# Designing a minibinder against a Bacillales ferredoxin

A cysteine set in a surface loop is the most distinctive residue of this site on a Bacillales ferredoxin. Around it lie small residues such as glycine and alanine, a few isoleucines and prolines, and several acidic side chains. The binder is a helical protein of 83 residues.

Target sequence: MSKYTIIDKNTCIACGTCGAIAPDIYDYDDDGIAYAILDNNKGIVKVPEEFLDDIEEACEGCPTDSLKVADKPFGNDI

Starting binder: PSPRLWSKEIVIKVVEHIAKTVKKTKDLKKLMIAIEHLLERVGDDSEVKNLIKEAIKAAAKGDSKSLDKIYELFEKILSVLIN

A model of the two together, with the target as the first chain:
């Protein structure tokens, strides 16, 4: 199963929960805004299967729906 | 200058998520950062703020009981916010 993830930095309110649950996938910039570590927030690198539960849990808790998870890469128009 | 406050609705969602997932956290330092962000964004409710501060202290200790203490505090915070 292929999953991809990205943070919408324009809507992220720096809630901080995604990095606590999935620290191997998400970290924070200097303003506390989350970003996906694997591809510098491009959403084009497949998430390793061992972290899929973590990103799903983090996604469920994002209060602004800024954390995206998809079956296809996000980078079609960046 | 104060940080931008979150609406009560957003605060409740963040508190609920932390309470549900605290025992699954893989990085206590990042959990503490999330709790500190929450403290900066909560409005004038001193009871909620004091409980959040207690959770930060528990996270900073980082001992074997820290996650259980944080869980208990967040359940109490949620109860206060919903009432």
């Amino acid at each position: 199963m292929s999953k991809y993830t990205i943070i919408d930095k324009n809507t992220c309110i720096a809630c901080g929960t995604c990095g606590a649950i999935a620290p191997d996938i998400y970290d924070y910039d200097d303003d506390g805004i989350a970003y996906a570590i694997l591809d510098n927030n491009k959403g084009i690198v497949k998430v390793p299967e061992e972290f899929l539960d973590d990103i799903e849990e983090a996604c469920e808790g994002c209060p602004t729906d800024s954390l995206k998870v998809a079956d296809k890469p996000f980078g079609n128009d960046i | 200058p104060s940080p931008r406050l979150w609406s009560k609705e957003i605060v409740i969602k963040v508190v609920e998520h932390i309470a549900k997932t605290v025992k699954k956290t893989k990085d206590l330092k990042k959990l503490m950062i999330a709790i500190e962000h929450l403290l900066e964004r909560v409005g004038d409710d001193s009871e909620v703020k004091n409980l959040i501060k207690e959770a930060i202290k528990a996270a900073a200790k980082g001992d074997s009981k820290s996650l259980d203490k944080i869980y208990e505090l967040f359940e109490k915070i949620l109860s206060v916010l919903i009432n």

All structures and binding effects here are computed estimates, and only experiments could confirm them.

The starting binder meets the target with its first two helices and the loop that joins them, plus W6 near its N-terminus. Each mutant is made from, and compared with, the parent sequence, meaning the best design up to that point. Replacements always refer to the binder.

## 1. T21I + D27S

T21I + D27S is favored by the calculation. In helix 1, the binder's T21 touches only target I21, whereas isoleucine also reaches target T17 and E57. Binder K20 gains a salt bridge to that same glutamate. In the connecting loop, serine rests against target P23 just as aspartate does.

A larger nonpolar side chain plausibly covers this patch better, and dropping a negative charge may suit an acidic target, but the two effects cannot be separated. Both replacements enter the parent sequence.

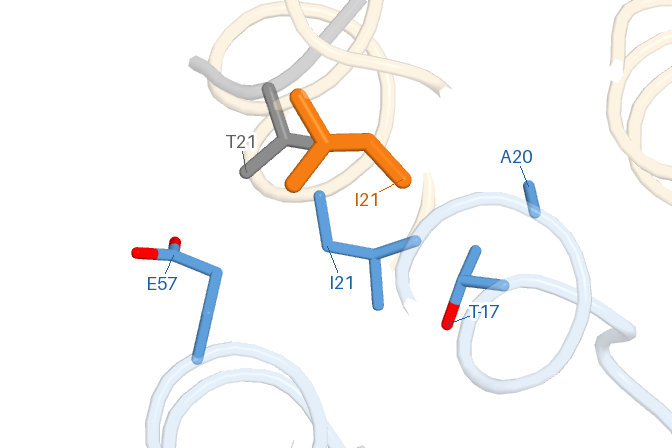
T21I beside target T17, A20, I21 and E57, with the old side chain in gray, the new one in orange and target residues in blue. Only one of the repeated predictions is pictured each time, with dashes for its possible hydrogen bonds; some don't hold up in repeat predictions, and the text doesn't count them.

## 2. H37N

On its own, H37N is computed to be favorable. The histidine in binder helix 2 hydrogen-bonds to the backbone of target A14, and asparagine bonds to the backbone of both A14 and C15. Its compact amide, able to donate and accept, probably matches the exposed peptide groups of the cysteine loop better than a ring does. Binder H17 loses some packing on target T17, but N37 is carried forward.

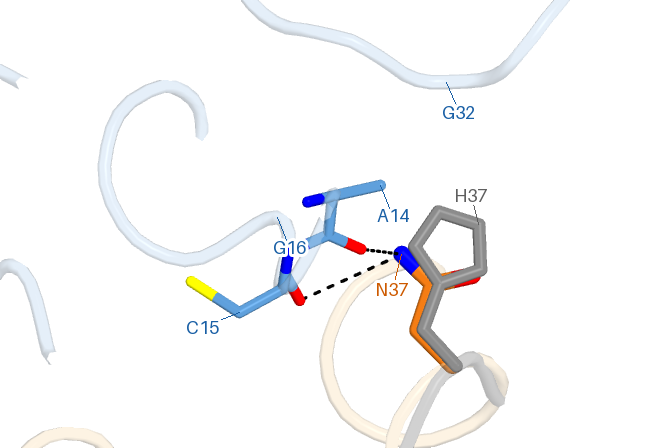
H37N with target A14, C15, G16 and G32.

## 3. K26I

The calculation strongly disfavors K26I. In the binder's connecting loop, K26 makes a backbone-to-backbone hydrogen bond with target A20, lies against P23 and forms a salt bridge with D54. Isoleucine preserves the backbone bond and the proline contact but has no charge to offer D54.

Other hydrogen bonds go too, from binder T25 to target A20 and from binder N37 to target C15. The lysine therefore seems to help seat the binder as well as pair with an acid, and it stays.

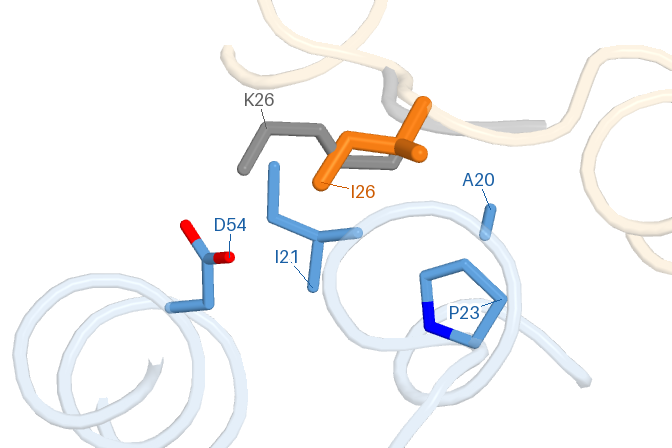
K26I with target A20, I21, P23 and D54.

## 4. I18L + K26F + I33Y + R41K

This mutant is computed to be highly unfavorable. Phenylalanine at binder position 26 only grazes target A20, giving up the backbone bond, the P23 contact and the D54 salt bridge. Binder L18 sits on target T17 as isoleucine does. In helix 2, Y33 makes new contacts with target G16 and Y28, while K41 loses the arginine's faint touch on target I13.

Given the result for K26I, losing the lysine is the likeliest cause, although the other replacements may contribute. None is kept.

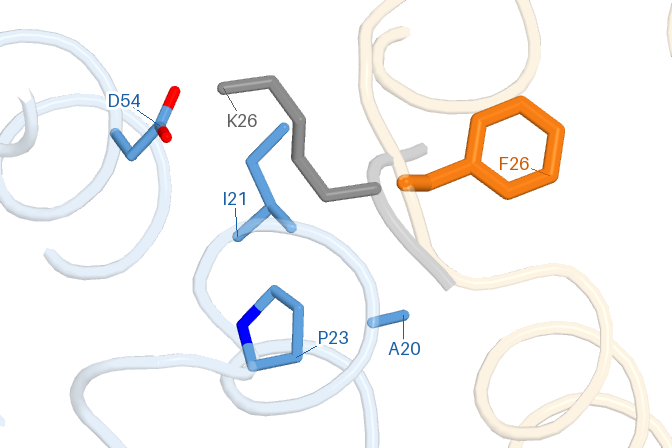
K26F with target A20, I21, P23 and D54.

## 5. E9K + V14I + S27N + D68E

The calculation finds little to choose between this mutant and the parent sequence. V14I extends a helix 1 contact from target P63 to C15 as well, and N27 lies on target P23 like the serine. Binder positions 9 and 68 have no lasting contact with the target in either form.

Elsewhere, binder K13 gains a hydrogen bond to the backbone of target C62, while binder H17 and K30 lose theirs to target G61 and P23, respectively. Gains and losses may cancel, and the parent sequence is unchanged.

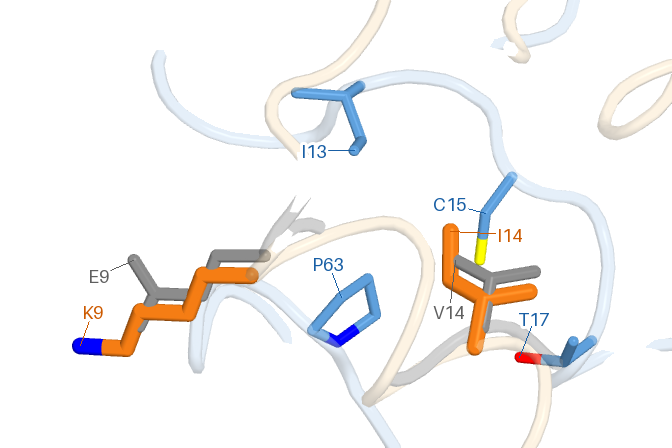
V14I and E9K, with target I13, C15, T17 and P63.

## 6. V14I + H17F + T25V + L28Y

These replacements are computed to be roughly neutral together. Binder I14 again spans target C15 and P63. Binder H17 hydrogen-bonds to target T17 and to the backbone of E57 and G61, and phenylalanine packs against the same residues without those bonds.

In the loop, V25 trades threonine's hydrogen bond to target A20 for a nonpolar contact, and the backbone of binder S27 now bonds to A20. Binder position 28 stays clear of the target. Added packing may offset lost polar contacts, and the mutant is not adopted.

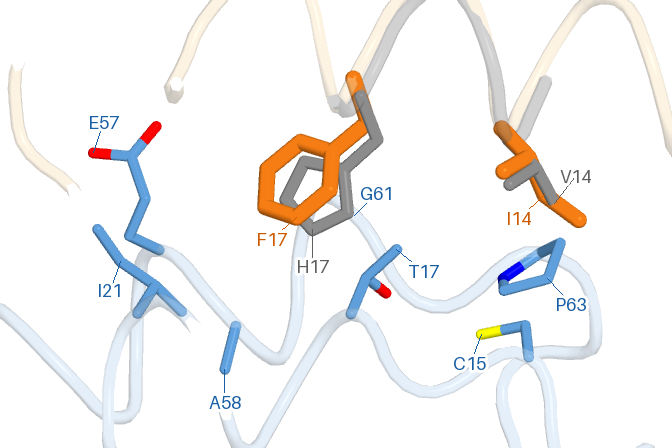
H17F and V14I with target C15, T17, I21, E57, A58, G61 and P63.

## 7. W6M + S27Y

W6M + S27Y is heavily disfavored by the calculation, which cannot place the binder reliably on the target. In the parent sequence, W6 covers target I13 and C15, and S27 sits against target P23. Methionine lacks the broad face of tryptophan, and tyrosine may be too bulky where aspartate, serine and asparagine all fit. Either could be responsible, and both are dropped.

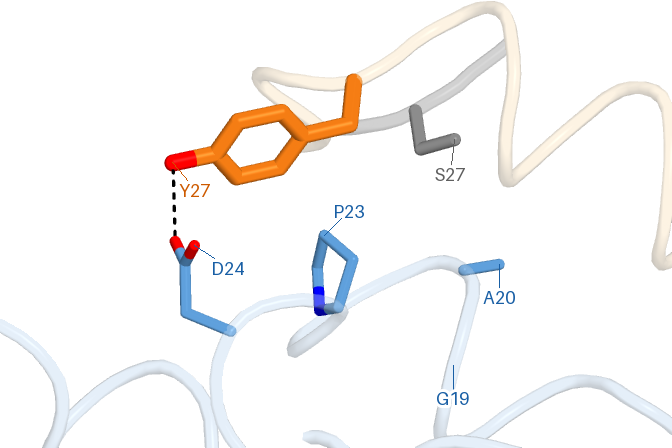
S27Y with target G19, A20, P23 and D24.

## 8. K13R

K13R leaves predicted binding about where it is. The lysine in binder helix 1 simply packs on target P63. Arginine does so too, and adds hydrogen bonds to the backbone of target E60, C62 and P63, along with a salt bridge to D65.

The contacts do not explain the lack of gain. One possibility is that exposed polar bonds barely repay the cost of displacing water and ordering a long side chain. K13 remains.

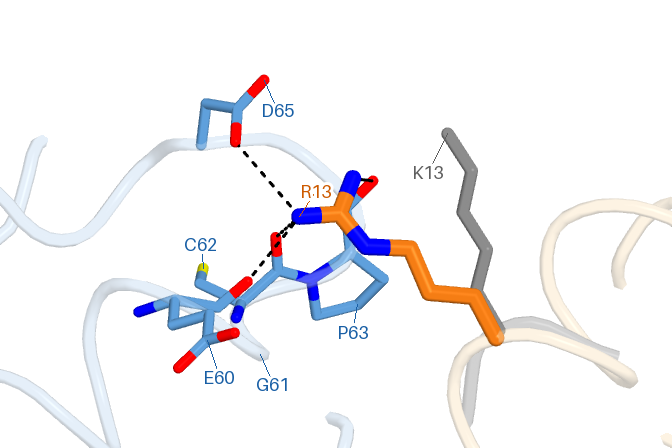
K13R with target E60, G61, C62, P63 and D65.

## 9. K26N + L31I

This pair is computed to be unfavorable. The short, uncharged N26 keeps none of the lysine's contacts with target A20, P23 or D54. In helix 2, I31 only brushes the target A20 on which leucine rests.

Binder S27 also leaves target P23, and binder K30 loses its hydrogen bonds to the backbone of target P23 and Y26. The whole loop region appears to loosen, though the blame cannot be divided between the replacements. Neither is retained.

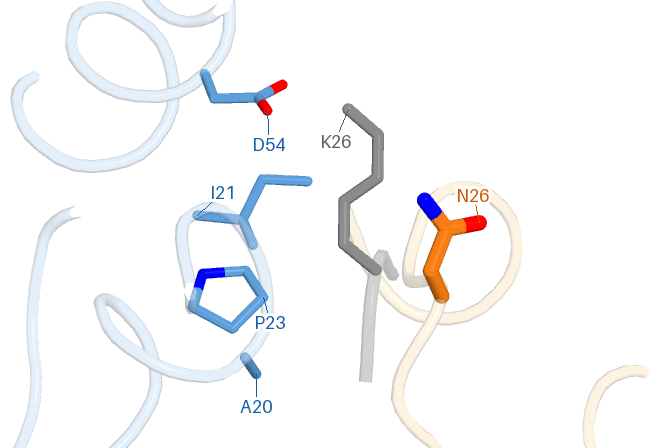
K26N with target A20, I21, P23 and D54.

## 10. K13R + K20A + K26R + A34G

The calculation disfavors this combination by a wide margin. Binder R26 keeps the D54 salt bridge and the P23 contact, but not the backbone bond to target A20. K20A removes salt bridges to target E57 and E60. Binder A34 fits against target G16 and T17, whereas glycine hardly reaches the cysteine loop and may also destabilize helix 2.

Binder R13 stays on target P63 and bonds to its backbone. Since K13R alone is neutral, suspicion falls on the other replacements, and a positive charge at position 26 is not enough to rescue the mutant. The parent sequence stands.

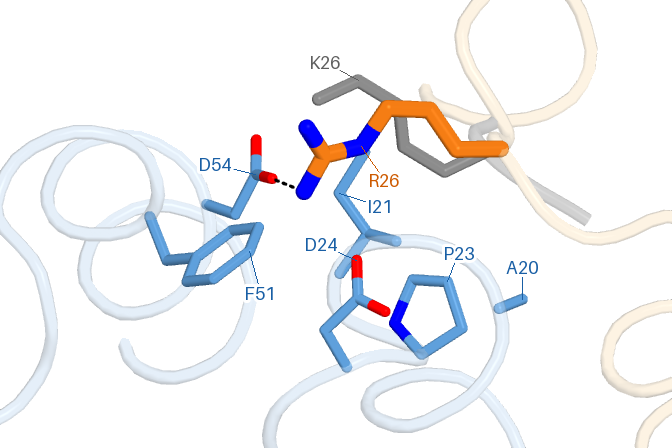
K26R with target A20, I21, P23, D24, F51 and D54.

## 11. A34Y

A34Y is computed to be very unfavorable, and no dependable bound arrangement emerges. The binder's alanine faces target G16 and T17 at close range. Because glycine has no side chain, helix 2 can come right up to the target backbone here, probably leaving no room for an aromatic ring. Alanine is kept.

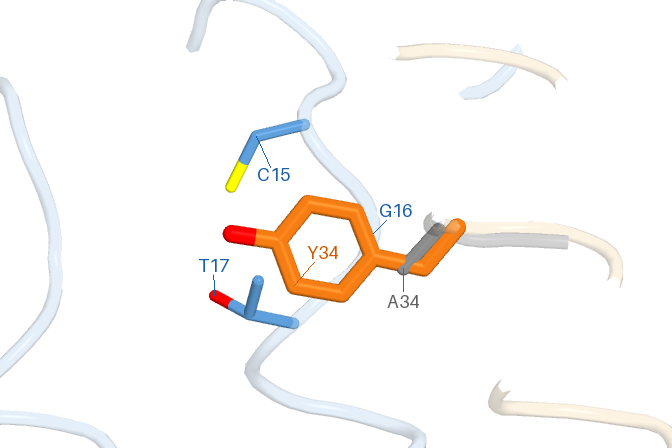
A34Y laid onto the pose of the parent sequence, with target C15, G16 and T17.

## 12. K24D + T25W + K26R + N37P

This mutant is sharply disfavored by the calculation, and its position on the target is uncertain. K24D puts a negative charge where the binder's lysine pairs with target E57. T25W brings a large ring to a residue that bonds to target A20, and K26R alters the partner of target D54.

N37P removes the amide that bonds to target A14 and C15 and is likely to distort helix 2. With so many plausible causes, none can be singled out, and all are discarded.

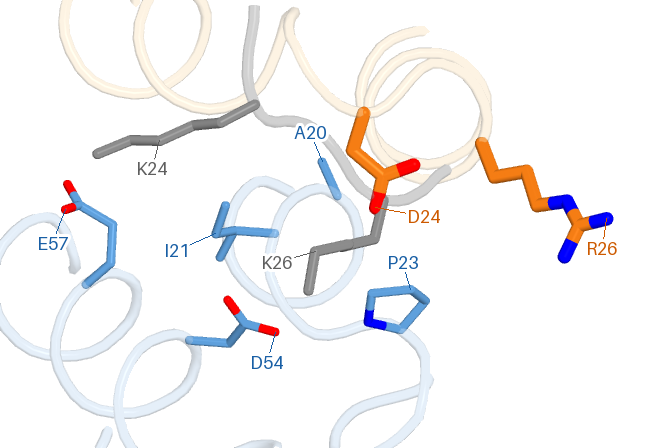
K26R and K24D laid onto the pose of the parent sequence, with target A20, I21, P23, D54 and E57.

## 13. V14I + K20R + T25V + S79K

The calculation favors this set. Binder I14 adds target C15 to its P63 contact, and binder I10 settles on P63 too. V25 packs on target A20, whose backbone gains a bond to that of binder S27. Binder R20 keeps the salt bridge to target E57 but not the one to E60, and K79 in helix 4 is off the interface. Binder K30 and L31 loosen their hold on target P23 and A20, respectively.

V14I and T25V also occur in the neutral mutant 6, so the difference may lie in keeping H17 or L28, or in adding K20R or S79K. The whole set joins the parent sequence.

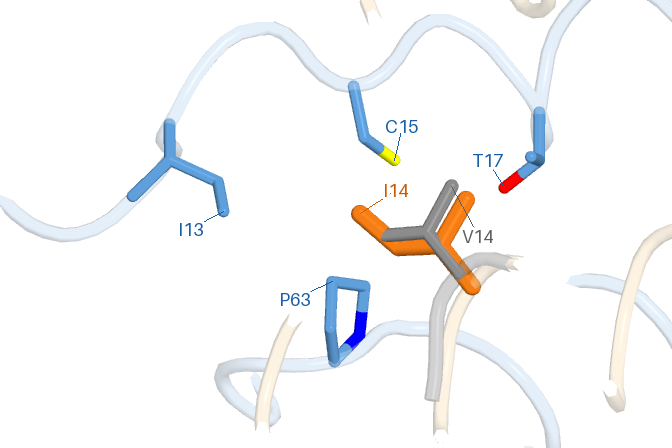
V14I with target I13, C15, T17 and P63.

## 14. A58L + S64K

A58L + S64K is computed to be favorable. These binder positions lie in helices 3 and 4, and neither has a stable target contact before or after, so the interface offers no explanation. Leucine might firm up the binder's fold, and lysine might complement the target's overall negative charge. Both are carried forward.

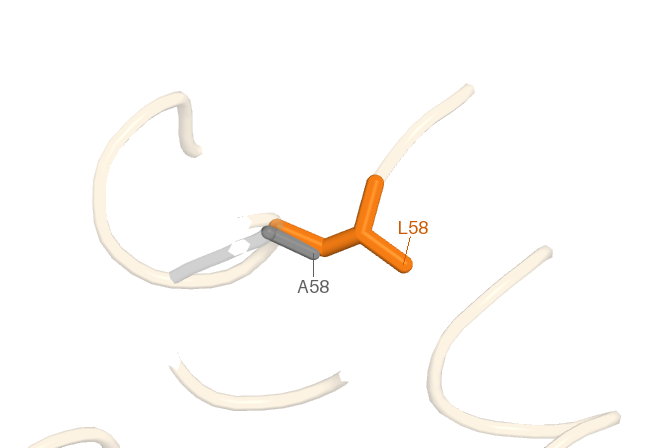
A58L, with no target residue near enough to be drawn.

## 15. V25Y + L31N

This pair is strongly disfavored by the calculation. Tyrosine at binder position 25 leaves target A20, packing on target I21 and hydrogen-bonding to D54 instead. Binder K26 loses its backbone bond to A20, and binder I21 and K24 no longer pack on target E57. The large ring may push the loop out of place.

Binder N31, like the leucine, scarcely meets target A20, but a polar residue here could weaken the binder's own packing. The replacements are not separated, and neither is taken up.

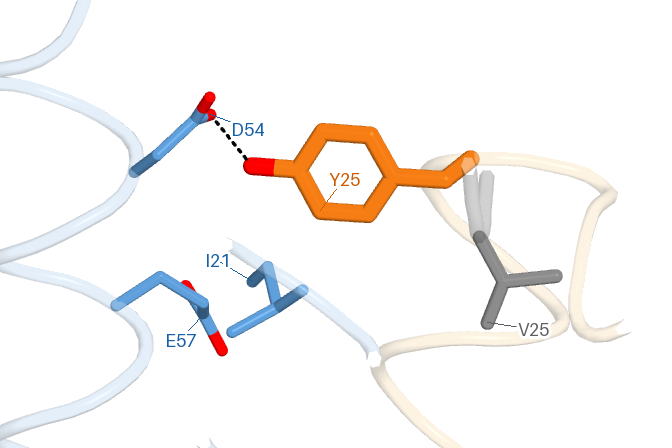
V25Y with target I21, D54 and E57, the previous binder laid onto the new pose.

## 16. I52L + K57E

I52L + K57E makes no appreciable difference to the calculation. Both residues belong to binder helix 3 and stay away from the target. A conservative nonpolar swap and a charge reversal seem to be tolerated together there, and the parent sequence is left as it is.

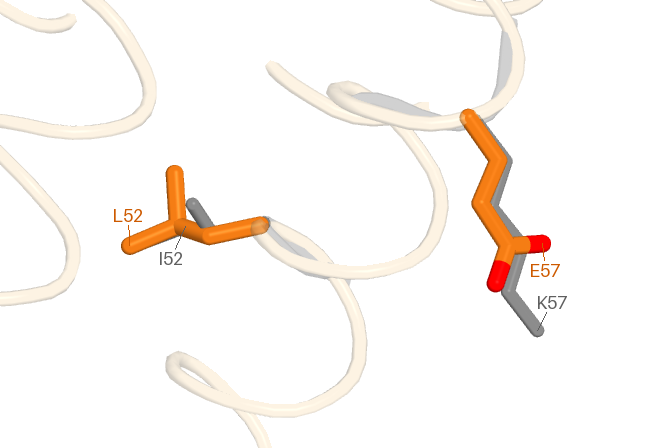
I52L and K57E, with no target residue close enough to show.

## The resulting design

The best design is mutant 14, which carries V14I + K20R + T21I + T25V + D27S + H37N + A58L + S64K + S79K. The calculation strongly favors it over the starting binder and models its interface with confidence.

Final binder: PSPRLWSKEIVIKIVEHIARIVKKVKSLKKLMIAIENLLERVGDDSEVKNLIKEAIKLAAKGDKKSLDKIYELFEKILKVLIN

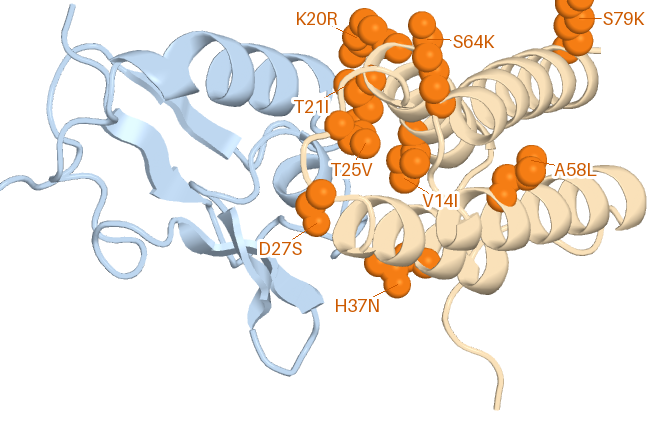
The final complex, with the target in pale blue, the binder in pale orange and side chains that differ from the start as orange spheres.

## What this target wants

Around the cysteine loop, the predictions favor nonpolar cover and a close fit. Binder W6 lies over target I13 and C15, while binder I10 and I14 meet target P63. Binder position 34 suits a small alanine against target G16, and position 37 an asparagine that bonds to the backbone of target A14 and C15. Further along helix 1, the favored design has I18 and H17 on target T17, and I21 against target I21.

For the acidic residues, the predictions favor basic partners: binder R20 and K24 for target E57, binder K30 for target D27, and above all binder K26 for target D54. Every mutant that replaces K26 is disfavored, although only K26I is tested alone. Compact residues at binder positions 25 and 27 accompany the loop's backbone bonds to target A20.

The predictions argue against losing K26 or placing a large ring at binder position 34. Less certainly, since the evidence comes from combinations, they also argue against bulky aromatics at binder positions 25 and 27, an acid at 24 and proline at 37. Extra polar contacts do not guarantee better predicted binding, as K13R shows, and replacements away from the interface can still improve it.